Biochemist: How does a minibinder grip a surface where greasy leucine and methionine side chains lie among charged groups and exposed backbone? The target is a Fur family transcriptional regulator from Bacteroidota.

Target sequence: MSEELPVILERKNIKPTAMRLLVLDFLMNQPSAISLTDLEKGLEPCDRITVYRALKKFEESGLVHHIDDGTGITKYAFCAEECNPGHHHDLHVHFFCNTCKQTSCLPKTQIPQVSLPEGFHKEEVSLVVKGTCNLCYTLQ

Starting binder: NSPEEEELERDMRMFLSFVRAHAKDDEDLRRRLRFIAEYLYRESRGYPRIRRMMEDVYREVFLSQ

This is the structural model for those sequences.
């Protein structure tokens, strides 16, 4: 664990408790988005309710975002805020690989601007691209 | 004891349980505890039971070995 973790939480006005530091560290070390079940399993023997509450606290603050990648299982990923300059922070492109079944965040890929009819108010936009990732494509 | 301190104490015991279950060896255990223990010890000034618990962990892990 690094000394950076408490600073990350304090920046979002989240009191750094031992469990919050542990959950954040785990999420930041994941190579791809993970399900709640995977998070709970990776943090055994920690209490699942405590883990879930930390996850939801992070989601509310924007440290973590949820991803619906079309599998029917909600995934979660750490959000590096510095990767989204000048755009809405809840706008992320995600990639689902049909071969390895991993879901990745593509923070440098921009979502096209969306015009809404009069009276519609945008709250969240997400884009999931499905295909074959770089690694799996190379191994074909 | 305040409800806030009781929650923080439970939180810390859960963290210690995790670290003991997942550390590869005693050196890895000490490394995992050193960074967290130092930070949480500073932040526990208003919570005497948490502070005493951190002092006990430090003594058990760093001084008895």
């Amino acid at each position: 664990m690094s000394e950076e973790l408490p600073v990350i939480l304090e920046r979002k006005n989240i009191k750094p408790t031992a469990m919050r530091l542990l959950v954040l560290d785990f999420l930041m070390n994941q190579p791809s988005a993970i399900s709640l079940t995977d998070l709970e399993k990776g943090l055994e023997p920690c209490d699942r309710i405590t883990v879930y509450r930390a996850l939801k606290k992070f989601e509310e603050s924007g440290l973590v975002h949820h991803i619906d990648d079309g599998t029917g299982i909600t995934k979660y990923a750490f959000c590096a805020e510095e990767c989204n300059p000048g755009h809405h922070h809840d706008l992320h492109v995600h990639f689902f690989c049909n071969t390895c079944k991993q879901t990745s965040c593509l923070p440098k890929t921009q979502i096209p601007q969306v015009s809404l009819p009069e009276g519609f108010h945008k709250e969240e936009v997400s884009l999931v691209v499905k295909g074959t990732c770089n690694l799996c494509y190379t191994l074909q | 004891n305040s409800p806030e301190e009781e929650e923080l104490e439970r939180d810390m015991r859960m963290f210690l349980s995790f670290v003991r279950a997942h550390a590869k060896d005693d050196e890895d255990l000490r490394r995992r505890l050193r960074f967290i223990a130092e930070y949480l010890y500073r932040e526990s000034r208003g919570y005497p039971r948490i502070r005493r618990m951190m002092e006990d962990v430090y003594r058990e892990v760093f001084l008895s070995q």

Structural biologist: It has to cover the nonpolar parts while compensating polar groups for the water they lose. All structures and binding effects here are computed, and none has been tested experimentally.

Biochemist: The first round changes the binder's phenylalanine 15 to aspartate and tyrosine 39 to phenylalanine. What happens?

Structural biologist: Phe15 lies against target Met1, Ala18 and Leu22. Tyr39 touches target Pro6, Pro16 and Leu21 and hydrogen-bonds to Glu10. The pair ranks worse, with no reliable pose. Burying a charge may be costly, but either mutation could be responsible.

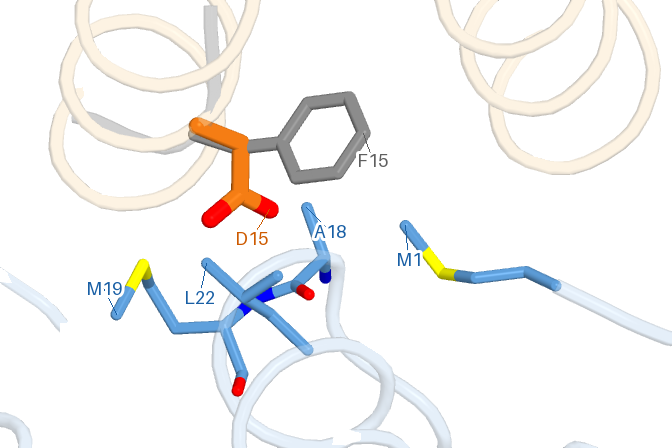
Phenylalanine 15 (gray) to aspartate (orange), overlaid on the earlier pose, with target Met1, Ala18, Met19 and Leu22 in blue. Throughout, dashed lines are the polar contacts of just the one model drawn; the text goes by what most predictions agree on, which may be fewer bonds.

Biochemist: And phenylalanine 15 to glycine alone?

Structural biologist: That deletes the same ring, and the rank is about unchanged, so the start remains the incumbent, our best so far. Glycine only grazes the target, while binder Asp11 gains a hydrogen bond to target Thr17. The ring seems dispensable.

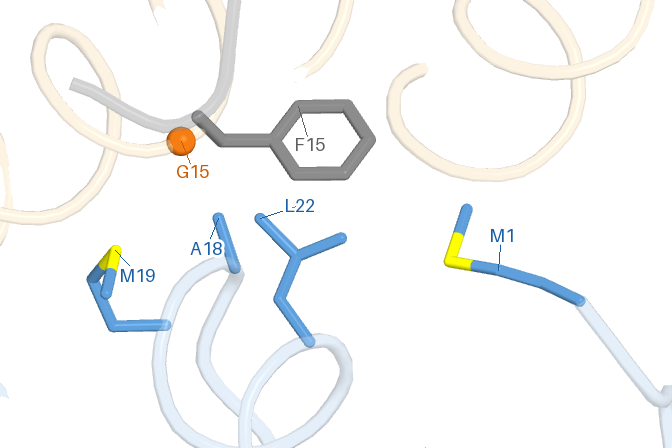
Phenylalanine 15 to glycine, with target Met1, Ala18, Met19 and Leu22.

Biochemist: What about methionine 14 to valine?

Structural biologist: Met14 nestles among target Met19, Cys46, Asp47 and Thr50. Predicted affinity falls, and the binder's placement becomes uncertain. Short, branched valine probably cannot follow methionine's path.

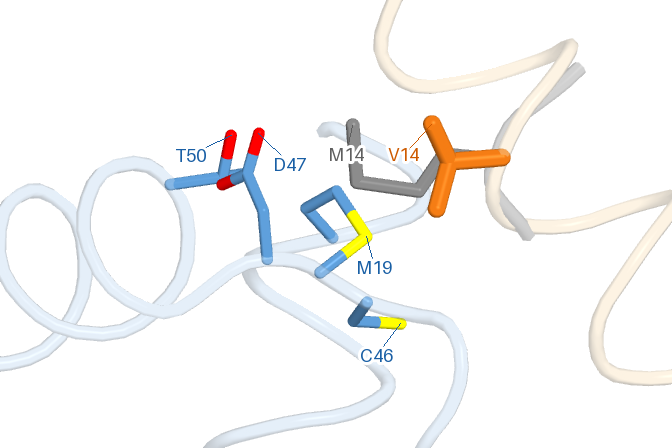
Methionine 14 to valine, with target Met19, Cys46, Asp47 and Thr50.

Biochemist: Phenylalanine 18 to tyrosine, with isoleucine 36 to tryptophan?

Structural biologist: Phe18 touches target Leu22, Leu43 and Cys46, and Ile36 touches target Met1 and Leu21. This ranks better and becomes the incumbent. Tyr18 keeps the same partners, Trp36 spans target Leu5, Leu21, Leu22 and Asp25, and binder Phe15 leaves target Met1. The broad indole plausibly buries more surface, though this round cannot separate the mutations.

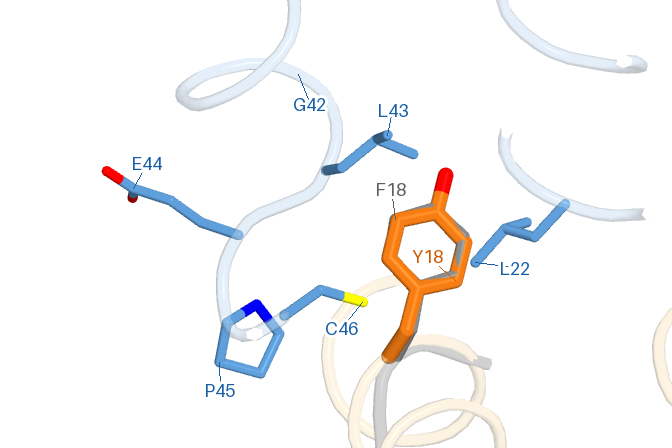
Phenylalanine 18 to tyrosine, with target Leu22, Leu43 and Cys46.

Biochemist: How about aspartate 11 to tryptophan and leucine 40 to phenylalanine?

Structural biologist: Asp11 hydrogen-bonds to the backbone of target Ala18 and Met19, and Leu40 rests on that alanine. The design ranks far lower and has no dependable pose. Tryptophan cannot mimic a carboxylate, and either ring might crowd the site.

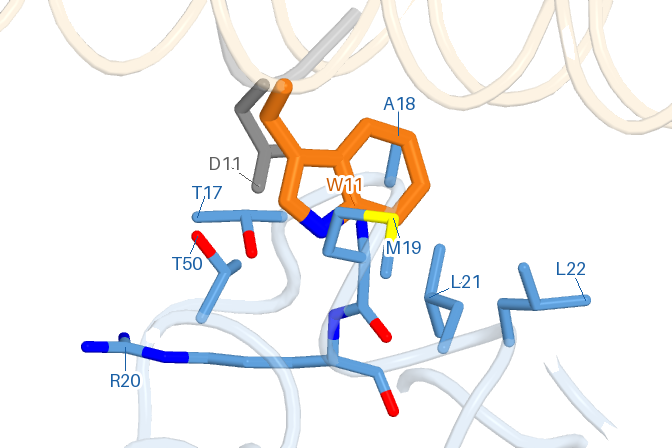
Aspartate 11 to tryptophan, overlaid on the earlier pose, with target Thr17, Ala18 and Met19.

Biochemist: Aspartate 11 to threonine, with glutamate 38 to lysine?

Structural biologist: Asp11 makes those backbone bonds, whereas Glu38 has no lasting target contact. Predicted affinity falls, leaving the pose unresolved. Threonine's hydroxyl may be a poor substitute for the carboxylate, although the charge reversal could also matter.

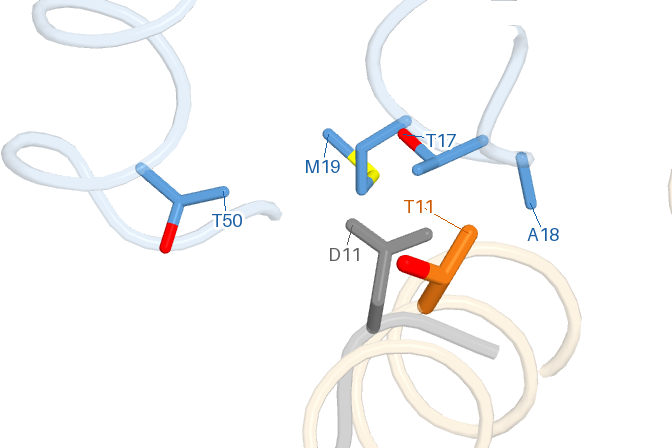
Aspartate 11 to threonine, overlaid on the earlier pose, with target Ala18 and Met19.

Biochemist: And aspartate 11 to leucine by itself?

Structural biologist: Besides bonding to backbone, Asp11 leans on target Met19. Leucine ranks far worse, with no trustworthy placement. Aspartate probably caps the start of a target helix, where exposed amide groups need acceptors. That would fit all three replacements.

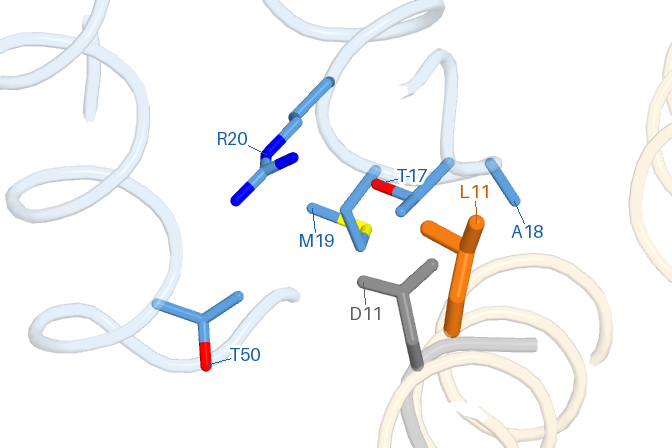
Aspartate 11 to leucine, overlaid on the earlier pose, with target Ala18 and Met19.

Biochemist: What does lysine 24 to arginine do?

Structural biologist: Lys24 has no regular partner on the target. The rank holds level and the incumbent stays. Arginine keeps the charge and finds no partner either.

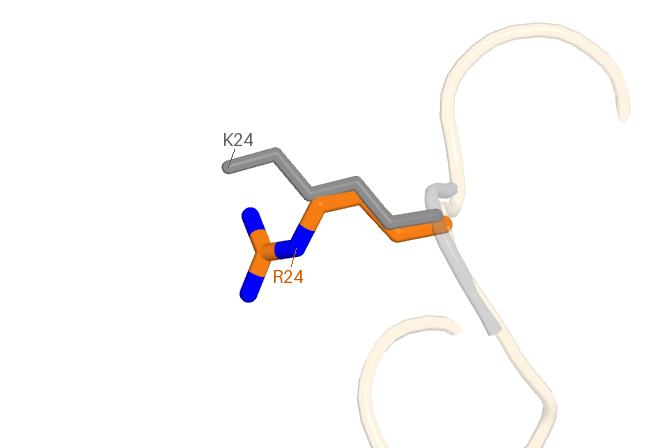
Lysine 24 to arginine, with no target residue close enough to draw.

Biochemist: Tyrosine 18 to glutamate, plus glutamate 38 to tyrosine?

Structural biologist: Tyr18 covers target Leu22, Leu43 and Cys46, while Glu38 holds no steady contact. Predicted affinity falls sharply, and no clear pose emerges. I suspect the charge on a nonpolar patch, but the mutations are confounded.

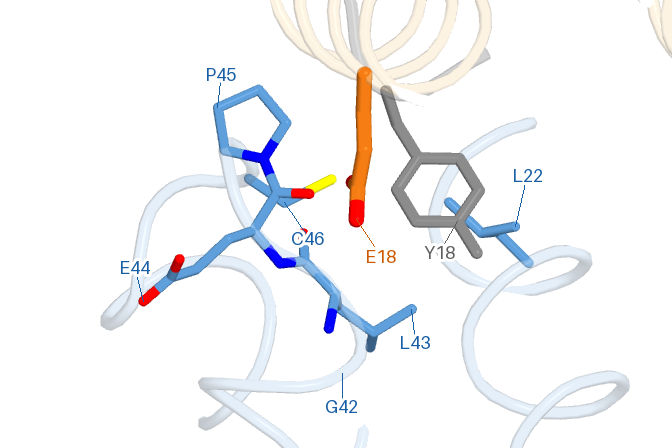
Tyrosine 18 to glutamate, overlaid on the earlier pose, with target Leu22, Leu43 and Cys46.

Biochemist: What about alanine 21 to arginine?

Structural biologist: Ala21 sits against target Pro45. The variant ranks far lower and cannot be placed reliably. There may be too little room beside that loop for a long, charged side chain.

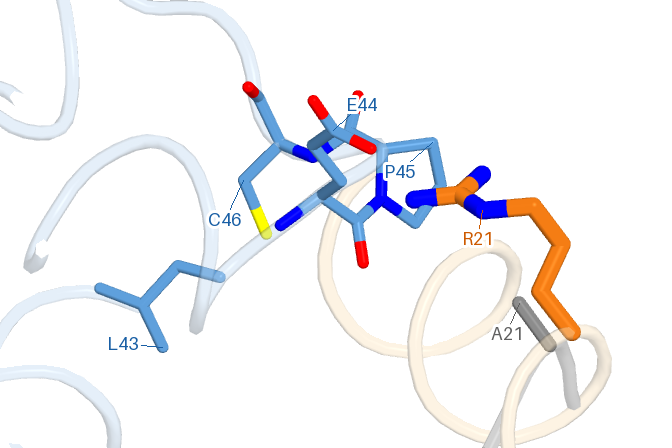
Alanine 21 to arginine, overlaid on the earlier pose, with target Glu44 and Pro45.

Biochemist: Methionine 14 to tyrosine?

Structural biologist: Met14 reaches between target Met19 and the loop bearing Cys46 and Asp47. Tyrosine ranks worse, its pose uncertain. Since valine also loses, the niche seems to prefer a slender, flexible chain.

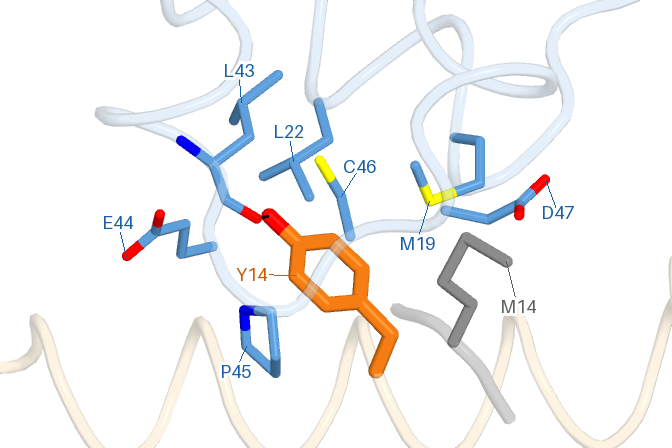
Methionine 14 to tyrosine, with target Met19, Cys46 and Asp47.

Biochemist: And leucine 40 to valine?

Structural biologist: Leu40 meets target Ala18. Here predicted affinity falls. Valine hardly reaches the alanine, and binder Trp36 loses target Leu5 and Leu21, so leucine's length may support neighboring contacts too.

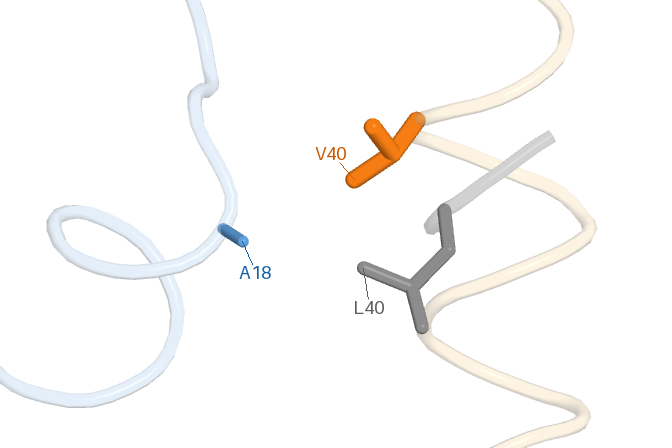
Leucine 40 to valine, with target Ala18.

Biochemist: What happens with phenylalanine 35 to alanine?

Structural biologist: Phe35 makes no sustained target contact. Predicted affinity rises sharply, and Ala35 joins Tyr18 and Trp36 in the incumbent. Alanine has no steady contact either, but binder Arg32 gains packing and a salt bridge with target Asp25, and binder Asp11 settles against target Ala18. Perhaps removing the ring lets the helices sit differently; contacts at the mutated position don't explain it.

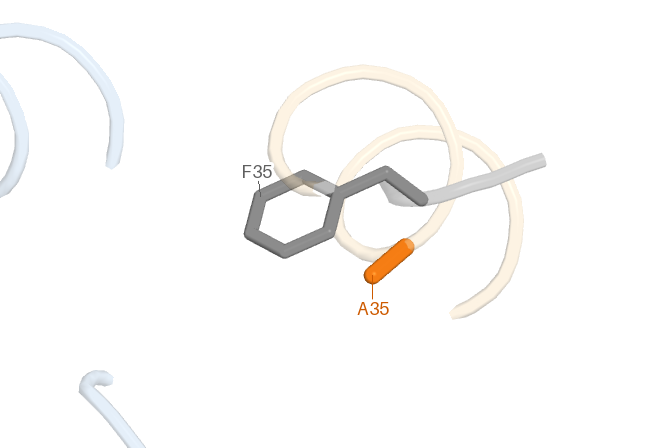
Phenylalanine 35 to alanine, with no target residue close enough to draw.

Biochemist: Tryptophan 36 to isoleucine, together with leucine 40 to asparagine?

Structural biologist: Trp36 now touches target Leu5 and Pro6 and hydrogen-bonds to Asp25, while Leu40 covers target Ala18 and Leu21. This ranks far worse. Ile36 reaches only target Leu21, and Asn40 disengages. Binder Tyr39 picks up target Pro16, but Asp11 loses its hold on target Ala18. Both mutations probably thin the nonpolar face, in unknown shares.

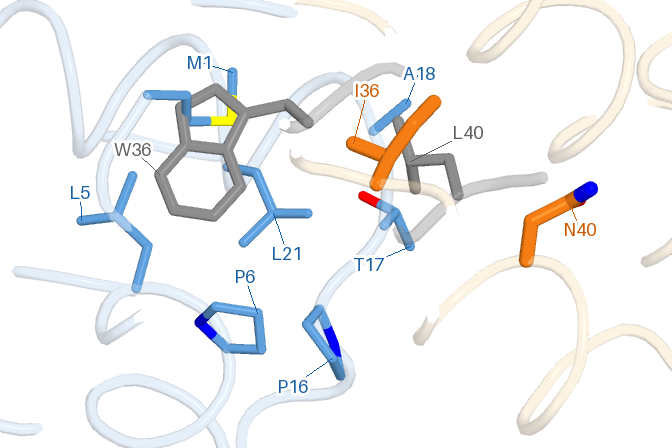
Tryptophan 36 to isoleucine and leucine 40 to asparagine, with target Leu5, Pro6, Ala18 and Leu21.

Biochemist: Tyrosine 18 to phenylalanine and histidine 22 to valine?

Structural biologist: Tyr18 occupies its leucine-lined patch, and His22 hydrogen-bonds to the backbone of target Glu44. Predicted affinity is essentially unchanged, so neither is kept. Phe18 retains the patch and adds target Pro45, while Val22 just brushes Glu44. Binder Trp36 loses its bond to target Asp25, and Tyr39 gains one to target Glu10. Such exchanges may cancel out.

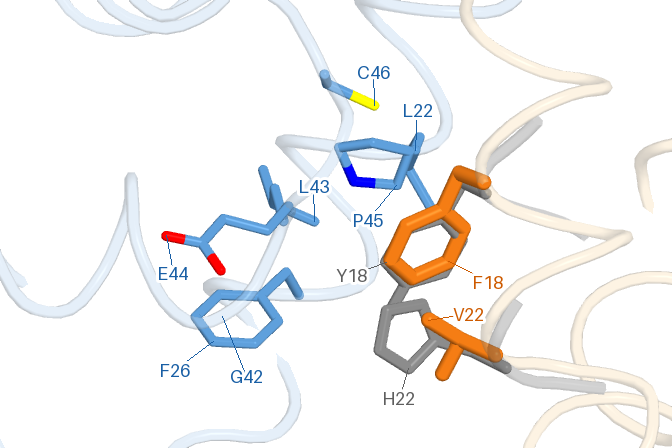
Tyrosine 18 to phenylalanine and histidine 22 to valine, with target Leu22, Leu43, Glu44 and Pro45.

Biochemist: How does a round with arginine 32 to isoleucine and leucine 33 to phenylalanine go?

Structural biologist: Arg32 forms the salt bridge with target Asp25 and touches Asn29; Leu33 skims target Leu22. The pair ranks far lower. Ile32 meets target Met1 instead, Phe33 has no stable partner, and binder Trp36 loses target Pro6 and Asp25. Binder Arg10 also approaches the like-charged target Arg53. The missing salt bridge is a plausible cause, though not an isolated one.

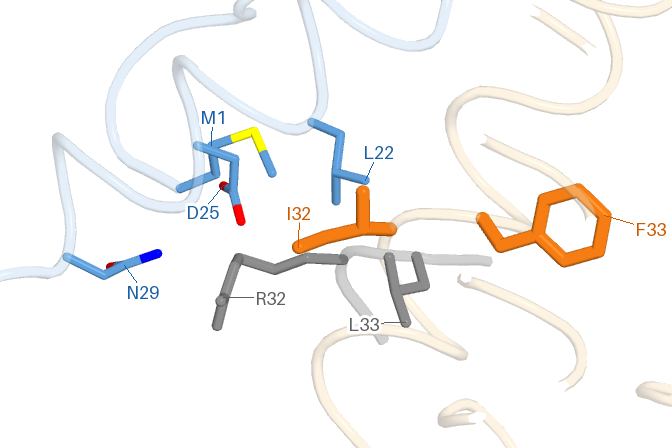
Arginine 32 to isoleucine and leucine 33 to phenylalanine, with target Met1, Leu22, Asp25 and Asn29.

Biochemist: Aspartate 11 to valine, with histidine 22 to leucine?

Structural biologist: Both original residues bond to target backbone, Asp11 at Ala18 and Met19, His22 at Glu44. Predicted affinity falls steeply, without a convincing pose. Neither new side chain can hydrogen-bond, and earlier rounds make losing aspartate the likelier cause.

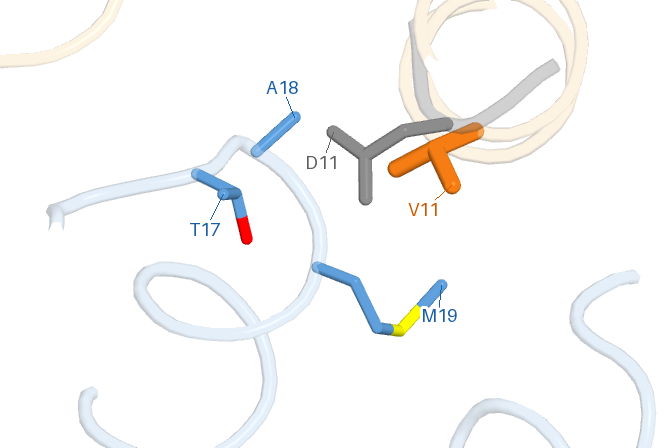
Aspartate 11 to valine, with target Thr17, Ala18 and Met19.

Biochemist: And lysine 24 to arginine on this incumbent?

Structural biologist: Lys24 still lacks a consistent target contact. The variant ranks about the same and is not adopted. Arginine apparently stays outside the interface too.

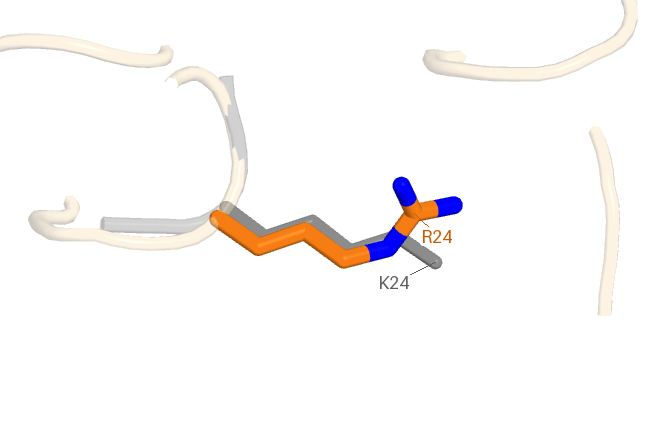
Lysine 24 to arginine, with no target residue near enough to show.

Biochemist: Which design is best overall?

Structural biologist: The one combining phenylalanine 18 to tyrosine, phenylalanine 35 to alanine and isoleucine 36 to tryptophan. It ranks far higher than the start, with a confidently predicted interface.

Its sequence: NSPEEEELERDMRMFLSYVRAHAKDDEDLRRRLRAWAEYLYRESRGYPRIRRMMEDVYREVFLSQ

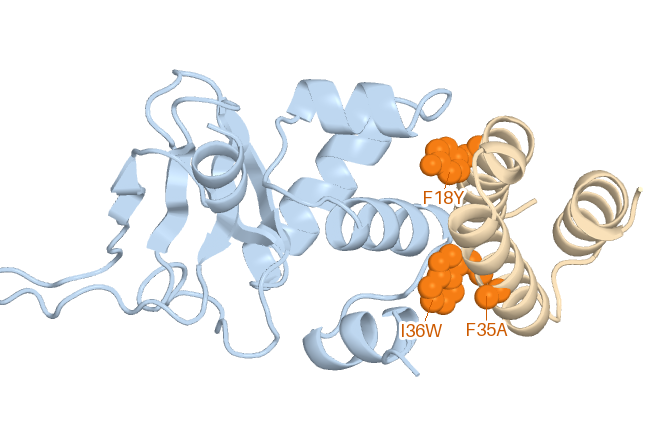
The final complex, target pale blue and binder pale orange, with side chains that differ from the start as orange spheres.

Biochemist: So what does this target want from a binder?

Structural biologist: On the binder's first helix, the predictions favor Asp11 bonding to the backbone of target Ala18 and Met19, flexible Met14 beside the target's Cys46 loop, and an aromatic ring at position 18 over target Leu22 and Leu43. Binder position 15 tolerates glycine, 24 tolerates arginine, and 22 accepts valine, at least alongside Phe18.

On the second helix, they favor Arg32 pairing with target Asp25, broad Trp36 over target Leu5 and Pro6, and Leu40 reaching target Ala18 and Leu21, though the evidence for Arg32 and Trp36 comes from paired mutations. They also prefer alanine to phenylalanine at position 35, outside the direct interface.

They argue against replacing Asp11, putting branched or aromatic residues at 14, crowding 21 with arginine or shortening Leu40, and, more tentatively, against carboxylates at 15 or 18, where the binder faces nonpolar surface.